The binder covered the face of a helix and the neighboring edge strand of a bacterial UPF0102 protein, GWO87_00790. It was a 66-residue minibinder with strands of its own, one of which paired with that edge. All structures and effects described here were predicted by a structural model and, though plausible, remain untested by experiment.

Target sequence: MLNKNQRFGNWGERIVRKYLVRNGYKILETNYKNYFGEIDIIAKLKSKIIFIEVKTRSNRRFGLPEESVNFIKQKKLIKASEKYILVNRLNNEYQIDVITVEKEEGADSAKLKHFKNAVKYF

Starting binder sequence: QIKGYSEELIAELAAAAKKKGYRMNIAPDEDGYAEVFLIKDLGKLVRPIFLWNITPKDLRKVIEAQ

Computed backbone of the complex, before any changes:
């Protein structure tokens, strides 16, 4: 159905969703967009809302730490997440996480790194 | 039902993963083949390894390589 490149692109977010669900997260939204920006995954763990930026190594540009999100993207994520909270009238604690996904060459495996609260609100 | 895995074998592999600092999560895919997360939690950093369509022999090799 999907070719290898399409499978790899969608595959990263698919793996992250599997990881989250199997570890007690409830997926609320995927690929959520509002006026301020896009959020790859919005999930809930107990009473906390977790906004997740997914980064894959298939489109990697070196020069920045894995957990980093450039300043412009950070501002968009913060604004988009705050808008989501406001629109849905949520009182929950919330944070922005980064999850990186790297497919192992020549194997049916991937390595993930889940950086909790990697983007700080100021 | 996970193809090629018994409850005893899963427990053995989970124990081996634990010796390497990993919690093992295993479930079947739509065809019954194993999908496995090996999860290492380092506080603010969690390091899962996802393995799909993996046999017990290959899973043991991955665990021992950690």
């Amino acid at each position: 159905m999907l070719n290898k490149n399409q499978r790899f692109g969608n595959w990263g977010e698919r793996i992250v969703r599997k990881y989250l669900v199997r570890n007690g997260y409830k997926i609320l939204e995927t690929n959520y967009k509002n006026y301020f920006g896009e959020i790859d995954i919005i999930a809930k763990l107990k009473s906390k809302i977790i906004f997740i930026e997914v980064k894959t190594r298939s489109n990697r540009r070196f020069g920045l730490p894995e957990e980093s999100v450039n300043f412009i993207k950070q501002k968009k994520l913060i604004k988009a997440s705050e808008k989501y909270i406001l629109v849905n009238r949520l009182n929950n604690e919330y944070q922005i996480d980064v999850i990186t996904v790297e497919k192992e060459e020549g194997a049916d495996s991937a390595k993930l790194k889940h950086f909790k609260n990697a983007v700080k609100y100021f | 039902q996970i193809k090629g895995y018994s409850e005893e074998l899963i427990a053995e592999l989970a124990a081996a993963a634990k010796k390497k600092g990993y919690r093992m999560n295993i479930a079947p895919d739509e065809d019954g083949y194993a999908e496995v997360f090996l999860i290492k939690d380092l506080g603010k950093l969690v390091r899962p390894i996802f393995l799909w369509n993996i046999t017990p022999k290959d899973l043991r090799k991955v665990i021992e390589a950690q």

Each step altered the working design, the best binder up to that point, and was compared with it.

The first step changed Leu45 to Ile and Arg47 to Glu in the binder's pairing strand. Leu45 had rested against target Lys113 and Phe115, while Arg47 only grazed Leu112 and Lys113. The predicted effect was positive, and both changes were kept. Ile45 retained the Phe115 contact, Glu47 stayed peripheral, and binder Asn25 gained hydrogen bonds to target Arg22. A β-branched residue may suit the strand, and an acid the lysine-rich surroundings, but neither change was tried alone.

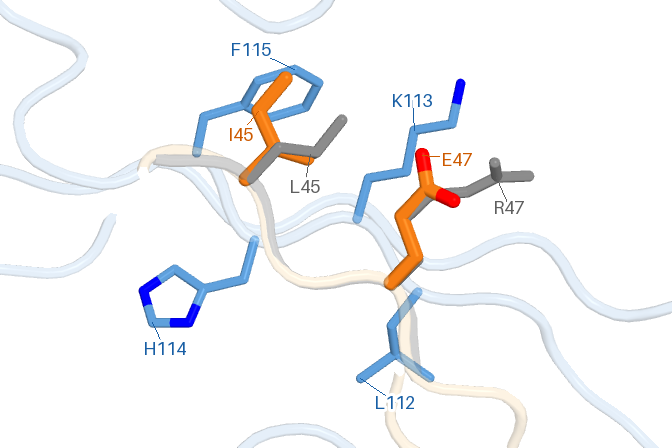
Leu45 to Ile and Arg47 to Glu beside target Leu112 through Phe115, with old side chains gray, new ones orange and target residues blue. Each close-up shows one of several predicted models, with close polar atoms joined by dashes; the discussion ignores those that don't recur across predictions.

Next came Arg23 to Tyr and Phe37 to Ala. Arg23 had hydrogen-bonded to target Asn23, and Phe37 had lain against Lys18, Tyr19 and Arg22 on the target helix. This variant was far less likely to bind, by the model, and was dropped. It could not be placed reliably on the target. Losing the ring probably left a gap, though the change at 23 may also have mattered.

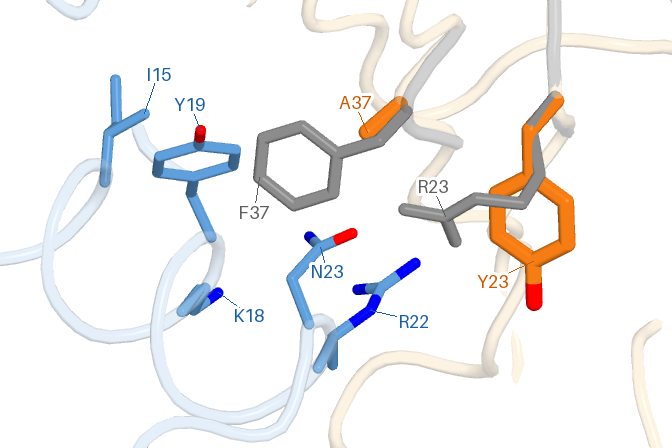
Phe37 to Ala and Arg23 to Tyr, laid onto the earlier pose near target Tyr19, Arg22 and Asn23.

Phe37, with the same contacts, was then changed to His. This was predicted to diminish binding sharply and was not kept. His37 reached target Tyr19 and Arg22 but no longer Lys18. A smaller, polar ring presumably covered the helix less well.

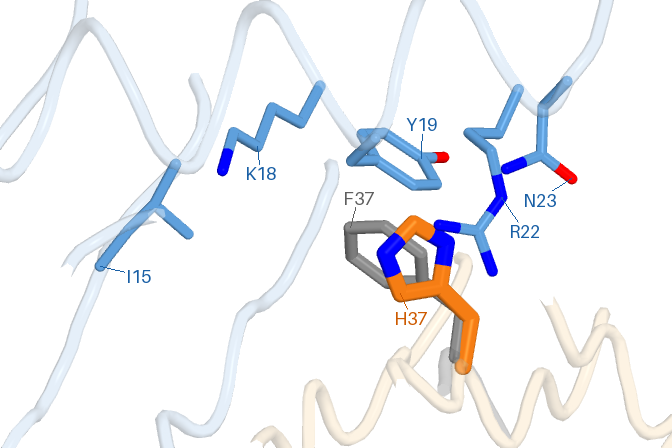
Phe37 to His near target Lys18, Tyr19 and Arg22.

The fourth step paired Glu47 to Asp with Phe50 to Tyr. Glu47 had hardly met the target, whereas Phe50 had leaned on target Ile15 and made a backbone hydrogen bond with Ala110. The pair was expected to hurt considerably and was discarded. Yet Asp47 formed a salt bridge with target Lys113, and Tyr50 kept the old contacts and also pressed against Ala110. Possible costs were a hydroxyl in nonpolar surroundings and aspartate's low strand propensity.

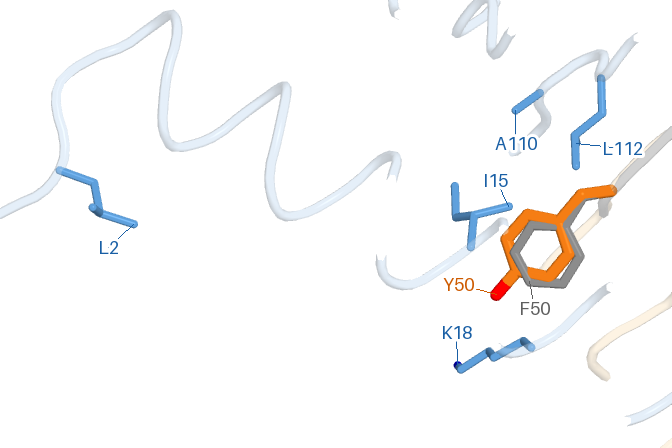
Phe50 to Tyr near target Ile15, Ala110 and Leu112.

Leu9 to Gln altered a residue in the binder's first helix that had no lasting target contact. The predicted effect was neutral, and Leu9 stayed. Gln9 was likewise clear of the interface, which probably explained the indifference.

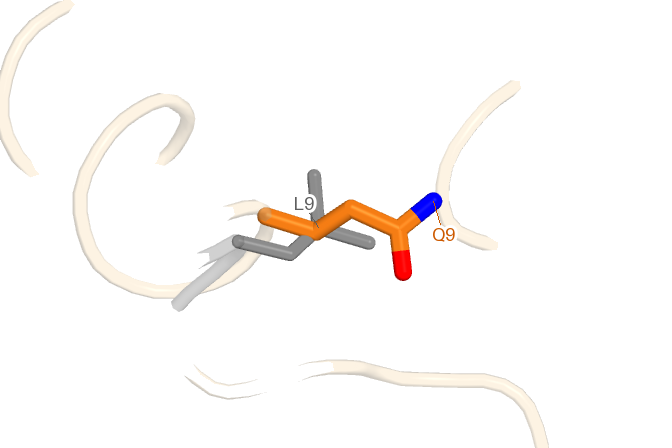
Leu9 to Gln, with no target residue close enough to be drawn.

Phe50, the partner of target Ile15 and Ala110, was next changed to His alone. The model made binding much less likely, so Phe was retained. His50 preserved both contacts, suggesting that the position needed a nonpolar ring and not merely contact with Ile15.

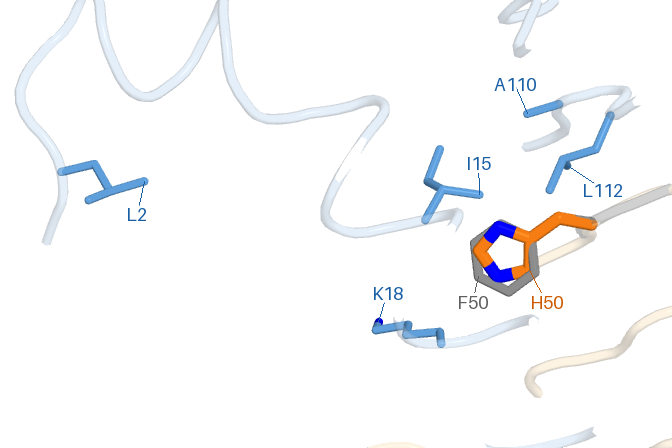
Phe50 to His near target Ile15 and Ala110.

The seventh step was Glu35 to Ala, in the binder's second strand. Glu35 had formed salt bridges with target Lys18 and Arg22 and a backbone hydrogen bond to Arg22. The change was expected to reduce affinity greatly and was rejected. Only the backbone bond survived, so the lost charge pairing was the likely cause.

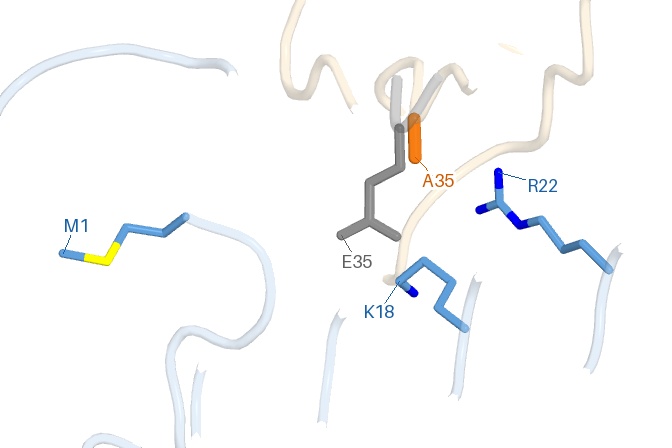
Glu35 to Ala near target Lys18 and Arg22.

Glu35 to Met put a longer, uncharged side chain in place of the same salt-bridging acid. The predicted effect was strongly negative, and Glu35 remained. Met35 lay against target Lys18 and Arg22, and the binder took a different pose. Nonpolar contact apparently could not substitute for the charge.

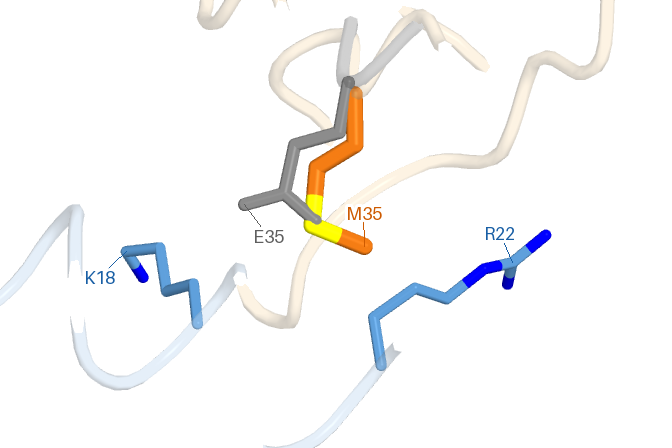
Glu35 to Met near target Lys18 and Arg22, with the old binder laid onto the new pose.

Pro48 to Ala followed, in the pairing strand. Pro48 had touched target Tyr19 and Leu112 and shared a backbone hydrogen bond with Leu112. This change was expected to enhance affinity and entered the working design. Ala48 kept the Tyr19 contact and the backbone bond but no longer packed against Leu112. The contacts did not explain the gain; removing proline may have let the strand adopt a more regular shape.

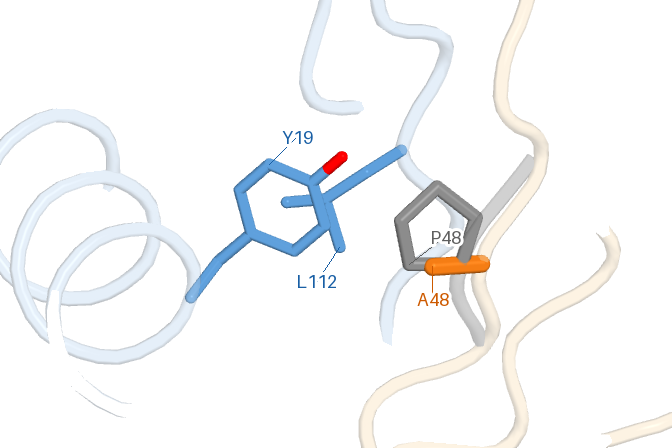
Pro48 to Ala near target Tyr19 and Leu112.

The tenth step combined Glu35 to Leu with Phe50 to Asn, replacing the partners of target Lys18 and Arg22 and of target Ile15 and Ala110, respectively. Predicted binding fell steeply, and neither was adopted. Leu35 only brushed Lys18, while Asn50 kept the old contacts with a small, polar side chain. Either the missing acid or the missing ring could have been responsible.

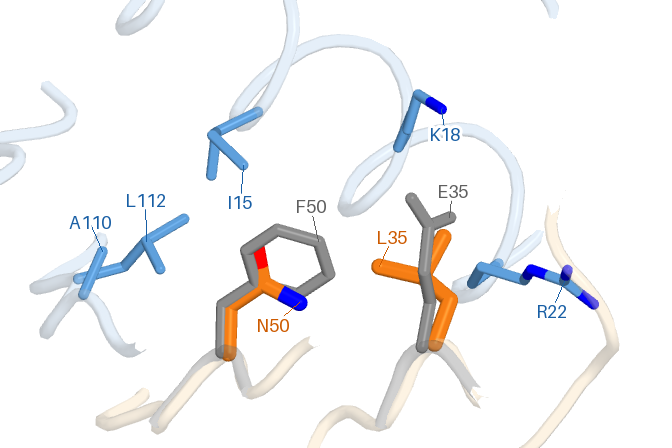
Phe50 to Asn and Glu35 to Leu near target Ile15, Lys18, Arg22 and Ala110.

Ala48 to Gln was then tried with Leu51 to Pro. Ala48 had contacted target Tyr19 and the Leu112 backbone, and Leu51 had rested on target Ser109. The variant was far less likely to bind, by the model, and was set aside. Both new residues kept those contacts, but the pose shifted, and binder Arg23 and Glu35 lost hydrogen bonds to the target helix. Gln may have crowded the interface, or proline distorted the strand.

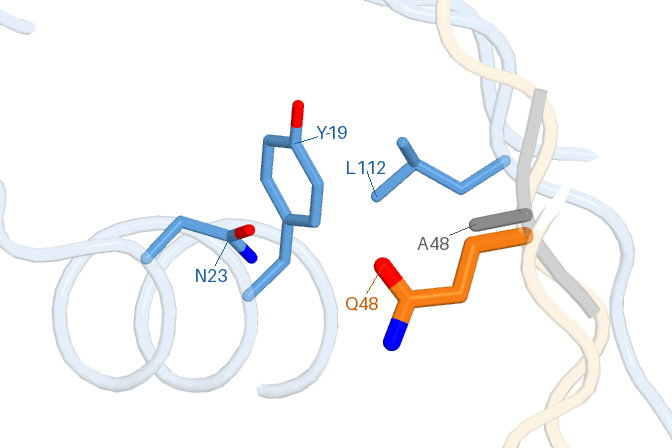
Ala48 to Gln near target Tyr19, Asn23 and Leu112.

Asn25, which lay against target Arg22 from the binder's first strand, was changed to Ser. Predicted binding was essentially unchanged, and Asn25 was left in place. Ser25 hydrogen-bonded to Arg22 instead, apparently an even trade.

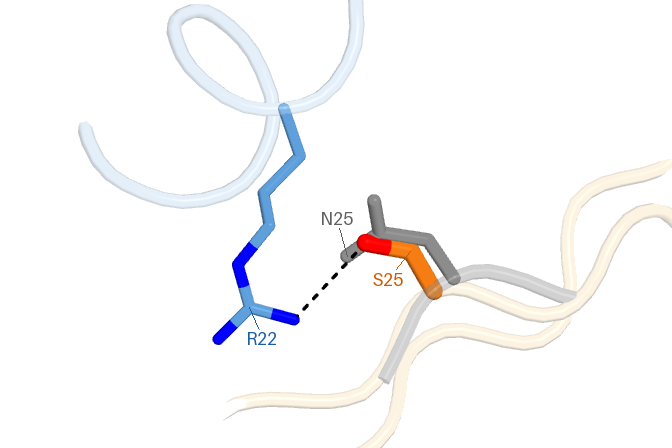
Asn25 to Ser beside target Arg22.

The thirteenth step changed Lys44 to Arg and Leu51 to Lys. Lys44, in a binder loop, had made a backbone hydrogen bond with target Lys116, and Leu51 had touched target Ser109. The pair was expected neither to help nor to hurt and was not carried forward. Arg44 kept the backbone bond, and Lys51 added a hydrogen bond while still touching Ser109. Neither position seemed to depend closely on its original side chain.

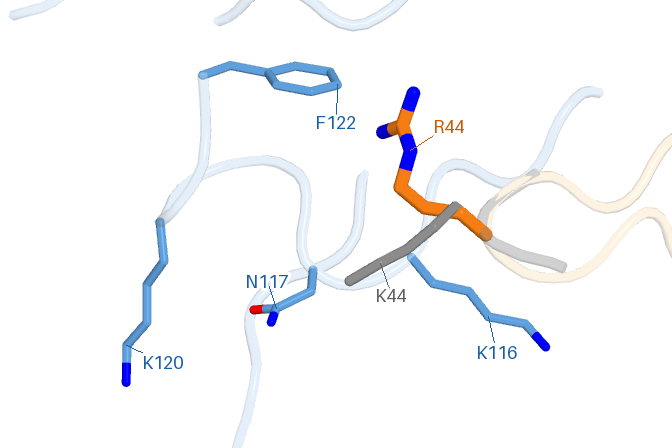
Lys44 to Arg near target Lys116, Asn117, Lys120 and Phe122.

Ala48 to Tyr came with Leu51 to Arg, at the positions touching target Tyr19 and Ser109, respectively. The predicted effect was very negative, and both were dropped. Tyr48 nevertheless packed against target Tyr19, Leu112 and His114 and hydrogen-bonded to Tyr19 and His114, while Arg51 stayed on Ser109. Since Lys had been tolerated at 51, bulk at 48 was the likelier cause, though the contacts did not show it.

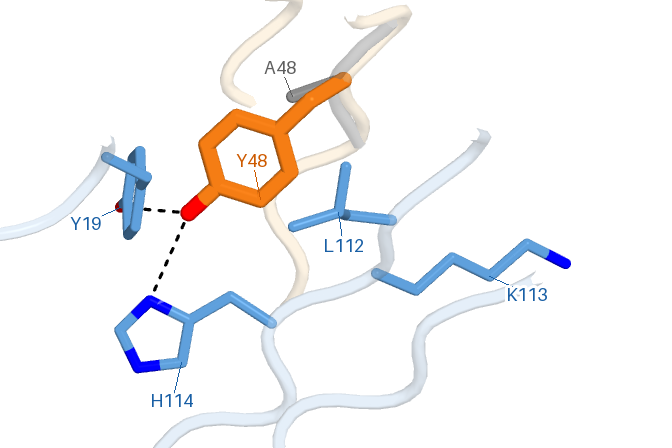
Ala48 to Tyr near target Tyr19, Leu112 and His114.

Phe37 to Glu and Phe50 to Trp were made together. Phe37 had by then covered target Ile15, Lys18, Tyr19 and Arg22, and Phe50 had adjoined Ile15. This was predicted to diminish binding severely and was rejected. Glu37 made only a hydrogen bond to target Asn23, while Trp50 spread over the patch Phe37 had occupied, and binder Ala48 lost its contact with Tyr19. The larger ring apparently could not compensate, and may itself have disturbed the fit.

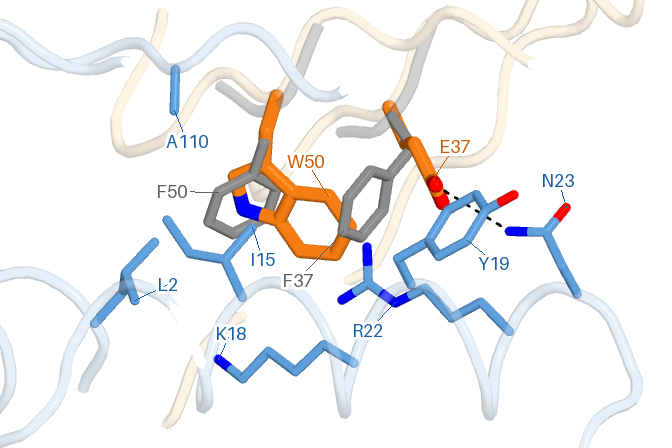
Phe50 to Trp and Phe37 to Glu near target Ile15, Lys18, Tyr19, Arg22 and Asn23.

The sixteenth step joined Ala27 to Gly with Ala48 to Trp. Ala27, in the binder's first strand, had only skimmed target Arg22, and Ala48 had met target Tyr19 and the Leu112 backbone. The pair was expected to reduce affinity markedly and was not kept. Gly27 remained marginal, while Trp48 hydrogen-bonded to Tyr19 and touched Tyr19, Ile99, Leu112 and His114. Excess bulk was again plausible, but glycine could also have loosened its strand.

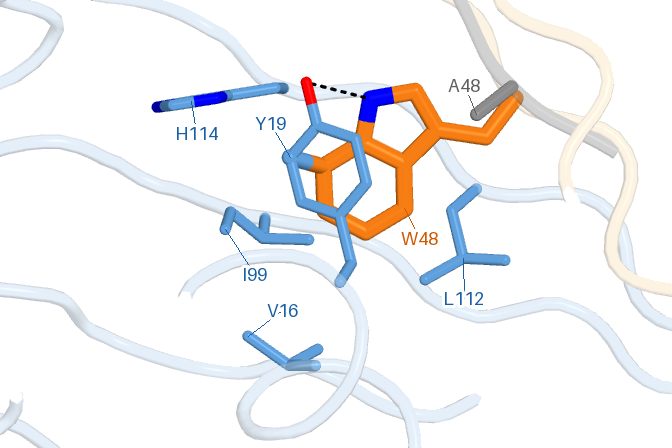
Ala48 to Trp near target Tyr19, Ile99, Leu112 and His114.

The best design overall carried Leu45 to Ile, Arg47 to Glu and Pro48 to Ala. By the model, it was far more likely to bind than the starting binder, and its interface was predicted with confidence.

Final binder sequence: QIKGYSEELIAELAAAAKKKGYRMNIAPDEDGYAEVFLIKDLGKIVEAIFLWNITPKDLRKVIEAQ

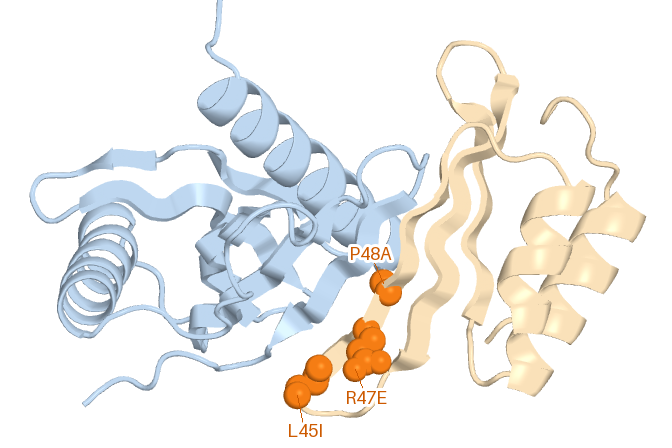
The whole final complex, with the target pale blue, the binder pale orange and side chains that differ from the start shown as orange spheres.

The predictions favored a regular binder strand whose residues 44, 46, 48, 50 and 52 paired through the backbone with target Lys116, His114, Leu112, Ala110 and Asp108. Against the target helix, they favored Phe at 37 and 50, covering Ile15, Lys18, Tyr19 and Arg22, and an acid at 35 for Lys18 and Arg22. Small Ala did best at 48, beside target Tyr19, and Ile45 with Glu47 suited the stretch around target Lys113 and Phe115. Binder Trp52 lay against target Trp11, Lys103, Asp108 and Ser109 but was never varied, while positions 9, 25, 44 and 51 tolerated some change.

The predictions argued against removing the charge at 35, putting a polar or differently sized residue in place of either Phe, and using proline at 48. Larger residues at 48 also fared poorly, although always alongside a second change. Extra contacts did not by themselves make a better predicted binder.